# Fitting a minibinder to RaiA

A lone phenylalanine sits on a strand of the target, amid a largely polar and charged site built from strands and a neighbouring helix. The target is the ribosome-associated translation inhibitor RaiA from Bacteroidota, possibly one domain of it, and its partner is a 91-residue minibinder. All structures and binding outcomes here are computed, not measured.

Target sequence: MDIRINPVGFSVNPVLEEFINKKFSKLEKYHDGIMSIDVTLKLEKDDHLENKLAEVHVDVKGQDVFAKKNAKTFEETVDELYDVLKRQLVRAKEKREN

Starting binder: MKKREISKAELHIIAAKILAVVDSNNPVTVPARNGNIVEVEKDAILSDEKREEYISSIREIIKDVLGGVSVKASSEDEDGSTILSFDVYEQ

Co-folded model of the target and the binder:
């Protein structure tokens, strides 16, 4: 399973990169068909408090899952995305097996 | 009546447009067995007004991207979430 992190217009520090890798690697517990996870990180330029945006595409054998979140920090955004993706991957596995 | 299979490239375009129209809590799933279904899950119970707004917007996105299709939309609530389903057929 490949996890690819694409920051737009900035550099991601190693602590955040490790956090994202560690968090999203856990998704394999819920679906063994994950081929790749593409994470795009964006900073909204306006003075919005929740300007840490992440867009995720999970490439799963036989289907694709897309999610987007924004929050005050990238860590919070990633945590929320993990919960959404976990739920979607469990549903995708159940539909595939039936 | 003929299911319209959605290619990976088409789904990426549709998903990007859906994510731009709805707020930031909207995963999109295409089930493996059919390939003609787009699902959108919102992690809240939508009001009837918001539900109709999203269904209308997403149906038009799908029709604009694919062309020559009819779209059956449905919604259900599940454990505090709203699931919107869009079944796509050749027109």
């Amino acid at each position: 399973m490949d996890i690819r992190i694409n920051p737009v217009g900035f550099s991601v520090n190693p602590v955040l990169e490790e956090f994202i890798n560690k968090k999203f690697s856990k998704l394999e517990k819920y679906h063994d068909g994950i081929m790749s996870i593409d994470v795009t990180l964006k900073l909204e330029k306006d003075d919005h408090l929740e300007n840490k945006l992440a867009e995720v595409h999970v490439d799963v054998k036989g289907q694709d899952v897309f999610a987007k979140k924004n929050a005050k920090t990238f860590e919070e955004t990633v945590d929320e995305l993990y919960d959404v993706l976990k739920r979607q991957l469990v549903r995708a596995k159940e539909k595939r097996e039936n | 009546m003929k299911k319209r299979e959605i290619s990976k490239a088409e789904l990426h375009i549709i998903a990007a447009k859906i994510l731009a129209v709805v707020d930031s809590n909207n995963p999109v799933t295409v089930p493996a067995r059919n390939g003609n279904i787009v699902e959108v899950e919102k992690d809240a119970i939508l009001s009837d007004e918001k539900r109709e707004e999203y269904i209308s917007s997403i149906r038009e996105i799908i029709k604009d991207v694919l062309g020559g299709v009819s779209v059956k939309a449905s919604s259900e609530d599940e454990d505090g979430s709203t699931i919107l389903s869009f079944d796509v057929y050749e027109q």

Initially, the binder's first helix surrounds that phenylalanine, Phe66, with Leu11, His12 and Ala15. A binder loop lies along target residues Lys68 to Asn70, while binder Thr29, Glu39 and Glu41 face the target helix. Each design is compared with its parent, the best design so far.

## Design 1

Problem: Does T29Q weaken the interaction with the target?

Solution: No, the predicted interaction is essentially unaffected, and the parent stays. Thr29, on the binder's first strand, hydrogen-bonds to target Gln88. Glutamine rests against that residue instead, apparently a fair exchange.

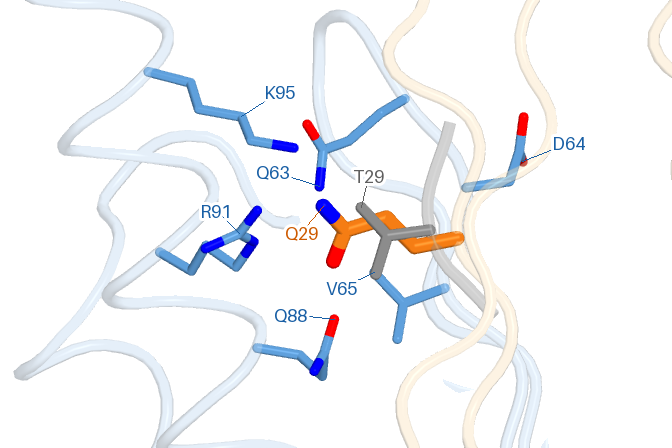
T29Q near target Gln88 and Arg91, with the old side chain gray, the new one orange and target residues blue. The close-ups each come from a single predicted structure, whose polar contacts are dashed; a bond that most other predictions lack is treated as absent in the text.

## Design 2

Problem: Suppose E5K is introduced. What happens to binding?

Solution: It is predicted to improve greatly, and this becomes the parent. Neither side chain at this binder loop position has a steady target contact. Elsewhere, binder Asn25 gains a hydrogen bond to target Asn70, and binder Pro31 meets target Gln88. The benefit seems indirect, and the contacts do not reveal its cause.

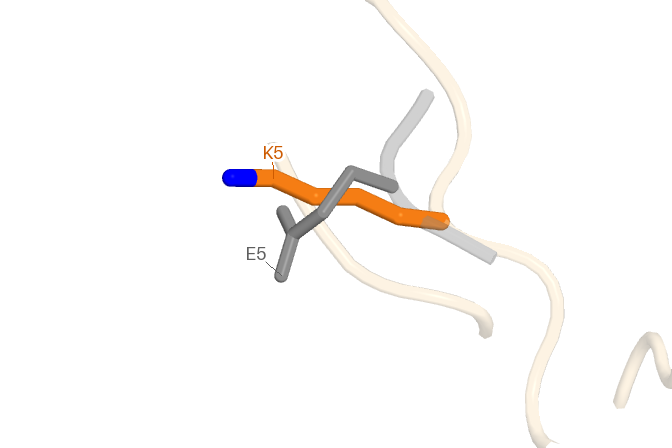
E5K, with no target residue near enough to draw.

## Design 3

Problem: Could you say whether the binder attaches better after N25D+E39R+E41D?

Solution: No, it is predicted to attach much less well, so the parent stands. In the binder loop, Asp25 loses asparagine's bonds to target Asn70. On the second strand, the shorter Asp41 keeps target Gln88 and Arg91 but loses the salt bridge to Arg87. Binder position 39 has no steady contact either way. This design alone cannot apportion the blame.

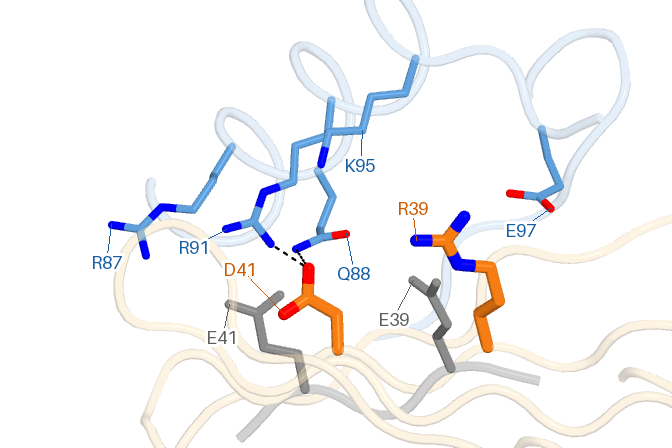
E41D and E39R near target Arg87, Gln88, Arg91 and Lys95.

## Design 4

Problem: Indicate whether N25Q+N26L+V30W raises, lowers or preserves binding.

Solution: It lowers predicted binding sharply and is dropped. Binder Val30 pairs its backbone with target Phe66, whereas Trp30 pairs with Asp64 in a shifted pose. In the binder loop, Gln25 still reaches target Asn70 and Leu26 remains peripheral, but Ser24 loses packing and a backbone bond. The bulky tryptophan may push the strand out of register, though its effect is not isolated.

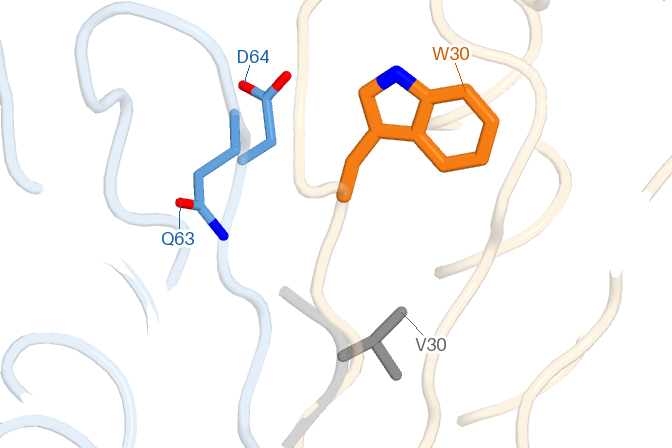
V30W near target Gln63 and Asp64, with the old binder laid onto the new pose.

## Design 5

Problem: Does E39R reduce the binder's affinity?

Solution: Yes, predicted affinity falls steeply, and the parent stays. Neither residue at this second-strand position holds a steady target contact, yet binder Asn25 loses its bonds to target Asn70. Repulsion from the positively charged target helix is plausible, but direct contacts do not explain the result.

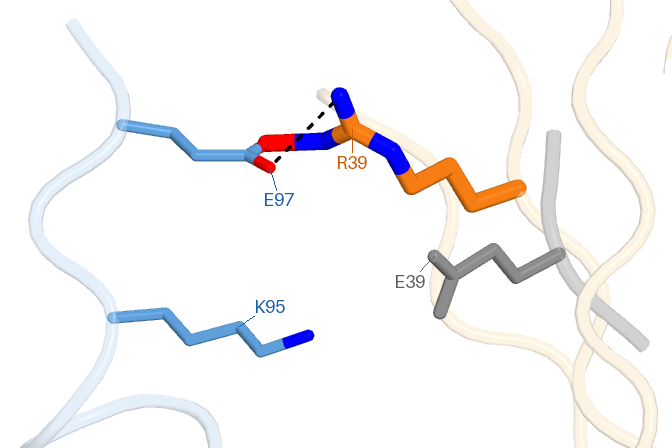
E39R near target Lys95 and Glu97.

## Design 6

Problem: Is this binder improved by S24N?

Solution: It appears not; modelled binding worsens greatly, so serine stays. Binder Ser24 nestles against target Lys68 and Lys69 and hydrogen-bonds to Asn70, including backbone to backbone. Asparagine only grazes this patch, and neighbouring binder Asn25 loses backbone bonds too. The loop probably needs a very small side chain here to lie close.

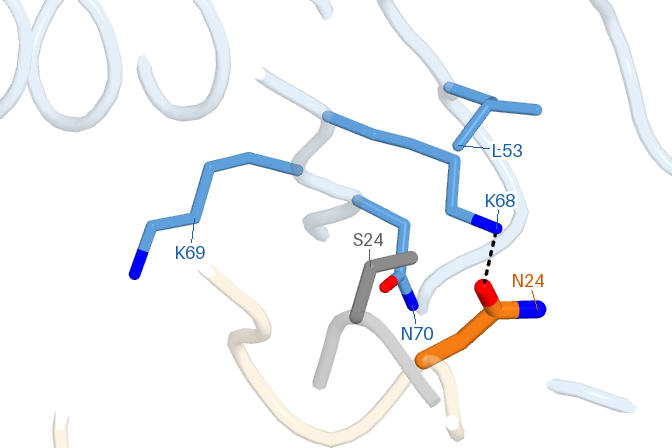
S24N beside target Lys68, Lys69 and Asn70.

## Design 7

Problem: Does V30L weaken the interaction?

Solution: Yes, the computed interaction is much weaker, and valine stays. On the binder's first strand, Leu30 touches target Gln88 instead of pairing with the Phe66 backbone. Backbone bonds from binder Val28 and Ser24 also vanish. Valine branches at its beta carbon and favors extended strands, which may help preserve the pairing.

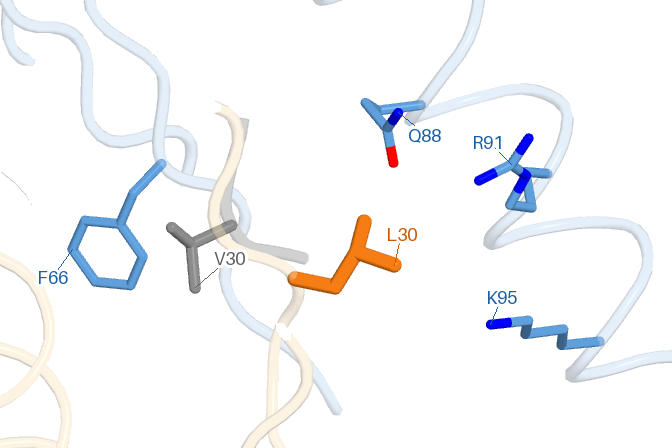
V30L with target Phe66 and Gln88.

## Design 8

Problem: Suppose the binder carries V28Q. What happens to binding?

Solution: It is expected to weaken greatly, so the parent remains. Val28, on the binder's first strand, shares a backbone hydrogen bond with target Lys68. Glutamine loses it and merely brushes target Phe66, while binder Ser24 loses contacts too. A flexible polar residue probably supports this strand less well.

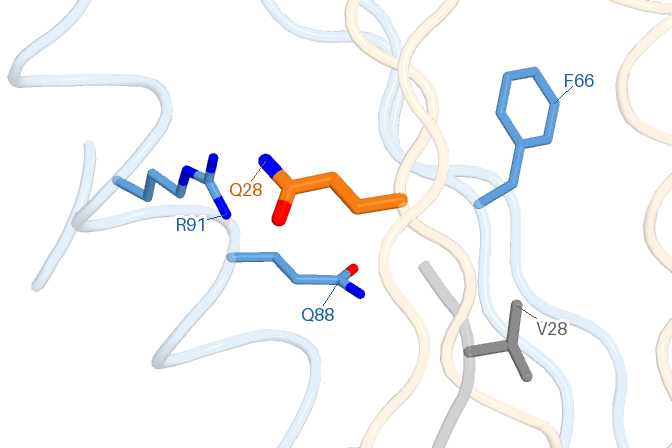
V28Q near target Phe66, Gln88 and Arg91, with the old binder overlaid on the new pose.

## Design 9

Problem: Can you say whether the binder attaches better after N25K+P27I+D77R?

Solution: No, predicted attachment is far poorer, and all three are dropped. The binder loop gives up Asn25's bonds to target Lys69 and Asn70, and Pro27's packing against target Lys69 and Val84. Their replacements make only glancing contact. Binder position 77, on the third strand, has no steady contact either way, so the loop changes are the likelier cause.

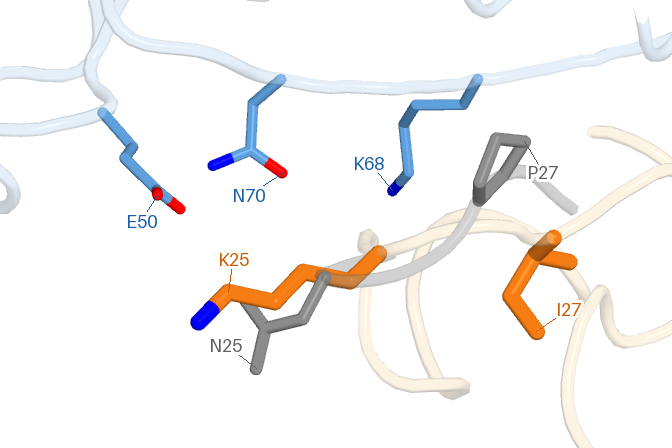
P27I and N25K near target Glu50, Lys68 and Asn70, with the old binder overlaid on the new pose.

## Design 10

Problem: Indicate whether S24T+A32T+D43P raises, lowers or preserves binding.

Solution: It lowers computed binding greatly, and the parent stays. Binder Thr24 keeps only its packing against target Lys68. On the first strand, Thr32 loses alanine's backbone bond to target Asp64 and its contact with Phe66. In a binder loop, uncharged Pro43 cannot keep aspartate's salt bridge to target Arg87. Any of these losses could matter.

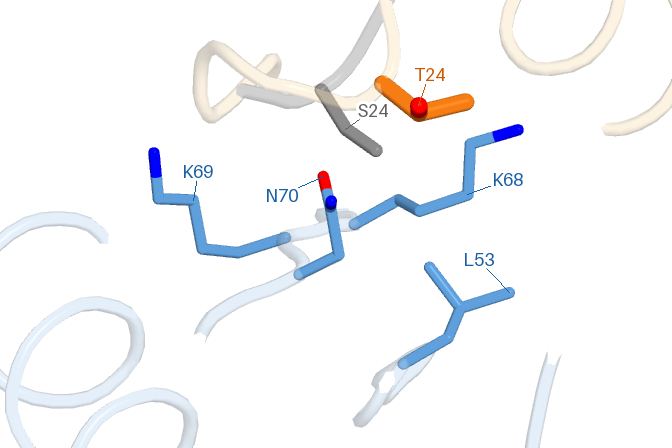
S24T beside target Lys68, Lys69 and Asn70.

## Design 11

Problem: Does A15L reduce affinity for the target?

Solution: Yes, predicted affinity drops sharply, and alanine stays. Ala15, in the binder's first helix, lies against target Phe66. With leucine, the binder cannot be placed reliably, so its new contacts are unknown. There is probably too little room beside the ring for the larger side chain.

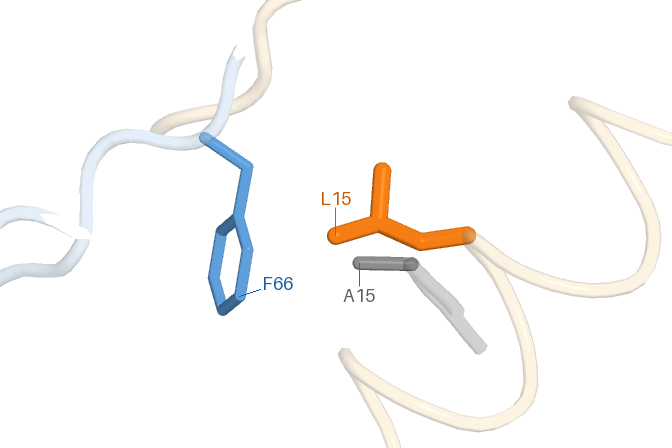
A15L beside target Phe66.

## Design 12

Problem: Is the binder improved by N34G?

Solution: It appears so; predicted binding improves, making this the parent. Binder Asn34, in a loop, only skims target Gly62. Glycine has no steady contact, but nearby binder Ala32 gains packing against target Gln63. Glycine's backbone freedom may let the end of the strand settle.

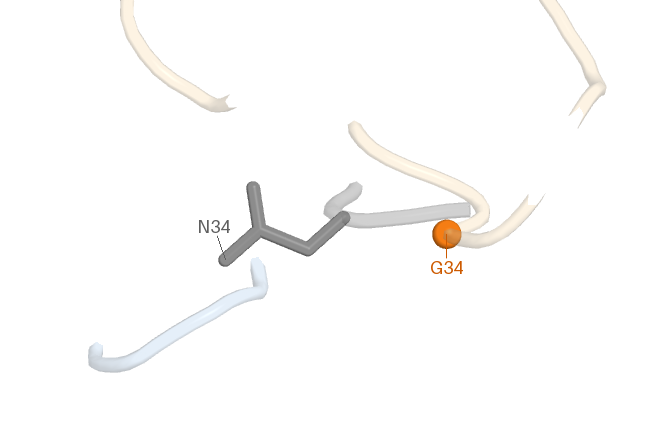
N34G, with no target residue near enough to draw.

## Design 13

Problem: Does T29N weaken the interaction?

Solution: Yes, it greatly weakens the modelled interaction and is dropped. Binder Thr29 touches target Ala67, Val84 and Gln88, hydrogen-bonding to the last; asparagine holds none of these. Glutamine is tolerated in an earlier parent, so threonine itself may not be essential. Asparagine perhaps lacks both threonine's compact packing surface and glutamine's reach.

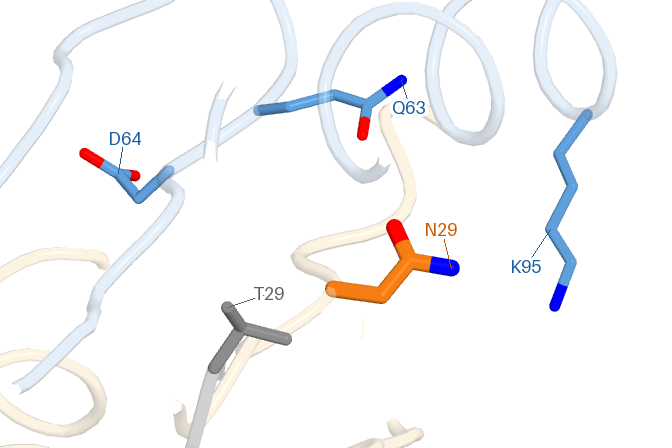
T29N near target Gln63, Asp64 and Lys95, with the old binder laid onto the new pose.

## Design 14

Problem: Suppose A20D is introduced. How does binding respond?

Solution: It is predicted to weaken sharply, so the parent stands. Ala20, in the binder's first helix, hardly meets target Lys68, while aspartate forms a salt bridge with it. However, binder Ser24 loses its packing on that lysine and its bonds to target Asn70. The new charge pair seems to cost the loop a more valuable fit.

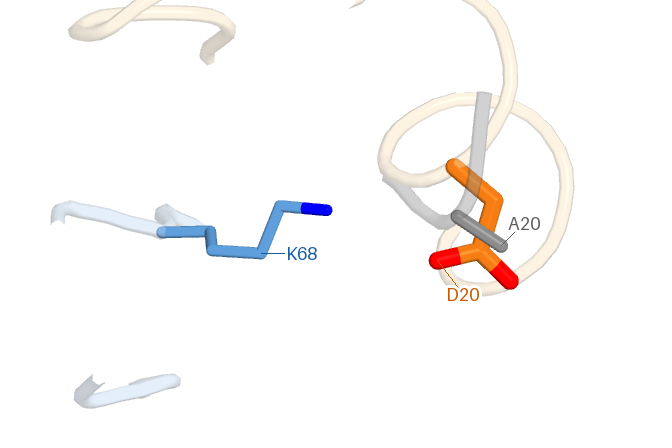
A20D beside target Lys68.

## Design 15

Problem: Could you say whether the binder attaches better after P27L+V30I+E41N?

Solution: No, it is modelled to attach far less well, and the parent stays. The pose shifts: binder Leu27 keeps target Val84 but leaves Lys69 and Glu80, and binder Ile30 pairs with target Asp64 instead of Phe66. Neutral Asn41 loses glutamate's links to target Arg87, Gln88 and Arg91. No substitution is isolated, but keeping beta branching at binder position 30 does not guarantee the register.

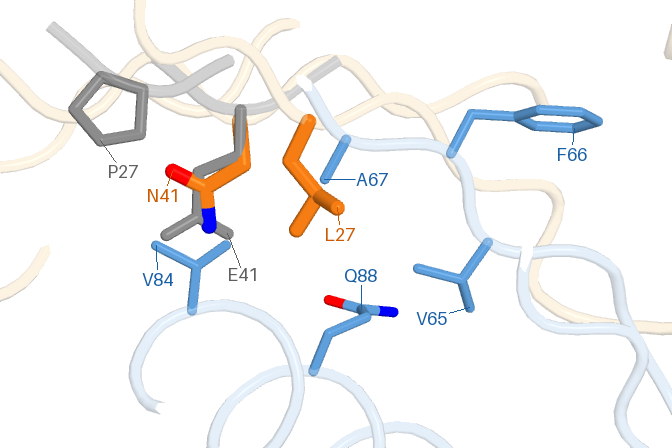
P27L and E41N near target Ala67, Val84 and Gln88, with the old binder overlaid on the new pose.

## Design 16

Problem: Indicate whether N26A+P31R+D77E raises, lowers or preserves binding.

Solution: It raises predicted binding, and all three enter the parent. On the binder's first strand, Arg31 hydrogen-bonds to target Gln88 where proline only makes contact, although it approaches the like charge of target Lys95. Binder position 26 remains marginal, and 77 still lacks a steady contact. The new bond may help, but binder Asn25 and Ala32 each lose one, and the credit cannot be assigned.

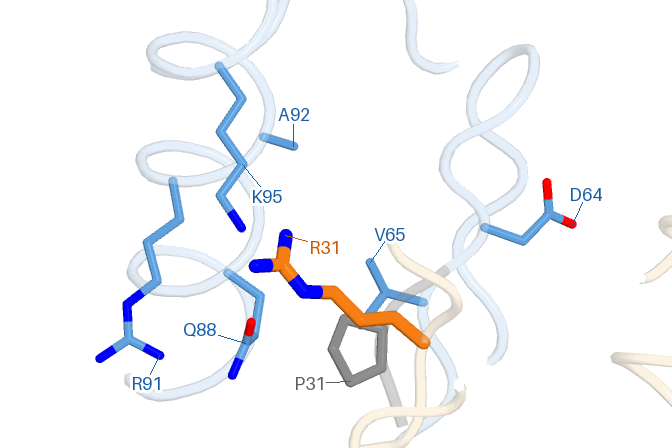
P31R near target Gln88, Arg91 and Lys95.

## Design 17

Problem: Does P27Y reduce the binder's affinity?

Solution: Yes, computed affinity falls greatly, and proline stays. Tyrosine touches the same target residues, Lys69 and Val84, but binder Ser24 and Asn25 lose backbone bonds to target Asn70. Proline's small, rigid ring probably shapes the loop for those bonds.

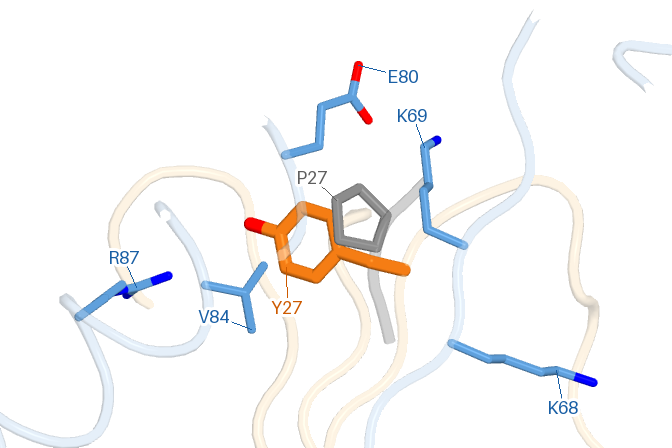
P27Y near target Lys69, Glu80 and Val84.

## Design 18

Problem: Is this binder improved by H12F?

Solution: It appears not; predicted binding hardly changes, and the parent remains. His12, in the binder's first helix, rests on target Phe66. Phenylalanine keeps that contact and adds target His57, suggesting that either ring serves.

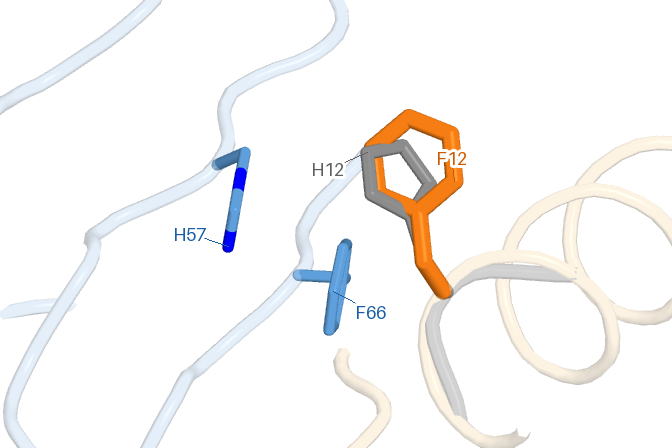
H12F beside target His57 and Phe66.

## What the target favors

The best is Design 16, carrying E5K+N26A+P31R+N34G+D77E, with predicted binding far better than at the start.

Final binder: MKKRKISKAELHIIAAKILAVVDSNAPVTVRARGGNIVEVEKDAILSDEKREEYISSIREIIKDVLGGVSVKASSEEEDGSTILSFDVYEQ

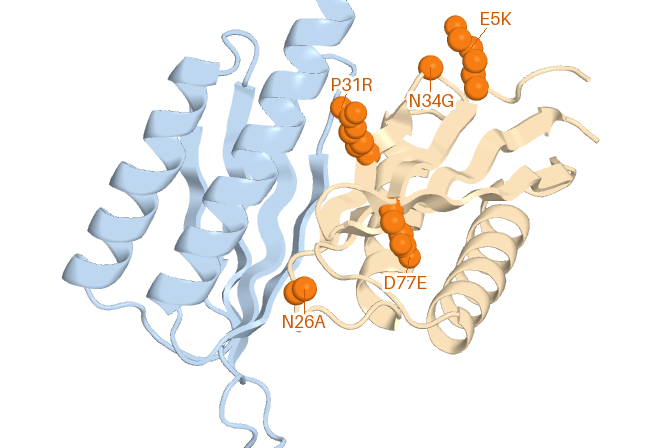
The final complex, with the target pale blue, the binder pale orange and side chains changed from the start as orange spheres.

The predictions favor a binder whose backbone stays in register with the target strand: binder Ser24, Val28 and Val30 pair with target Asn70, Lys68 and Phe66, respectively. This appears to suit a small serine at 24, a rigid proline at 27 and valines at 28 and 30. Against target Phe66, they favor a small residue at binder position 15 and accept either tested ring at 12.

Facing the target helix, the favored binder offers Thr29 and Arg31 to target Gln88, and acidic Glu41 and Asp43 to the target's arginines. Binder Lys8 complements target Asp59 and Asp64, though it is never varied. Lys5 and Gly34 in the binder are favored without any steady contact.

The predictions disfavor extra bulk at binder positions 15, 24, 27 and 30, glutamine at 28, asparagine at 29 and arginine at 39. They also disfavor a new salt bridge, like that of binder Asp20, when it comes at the expense of the loop's backbone pairing.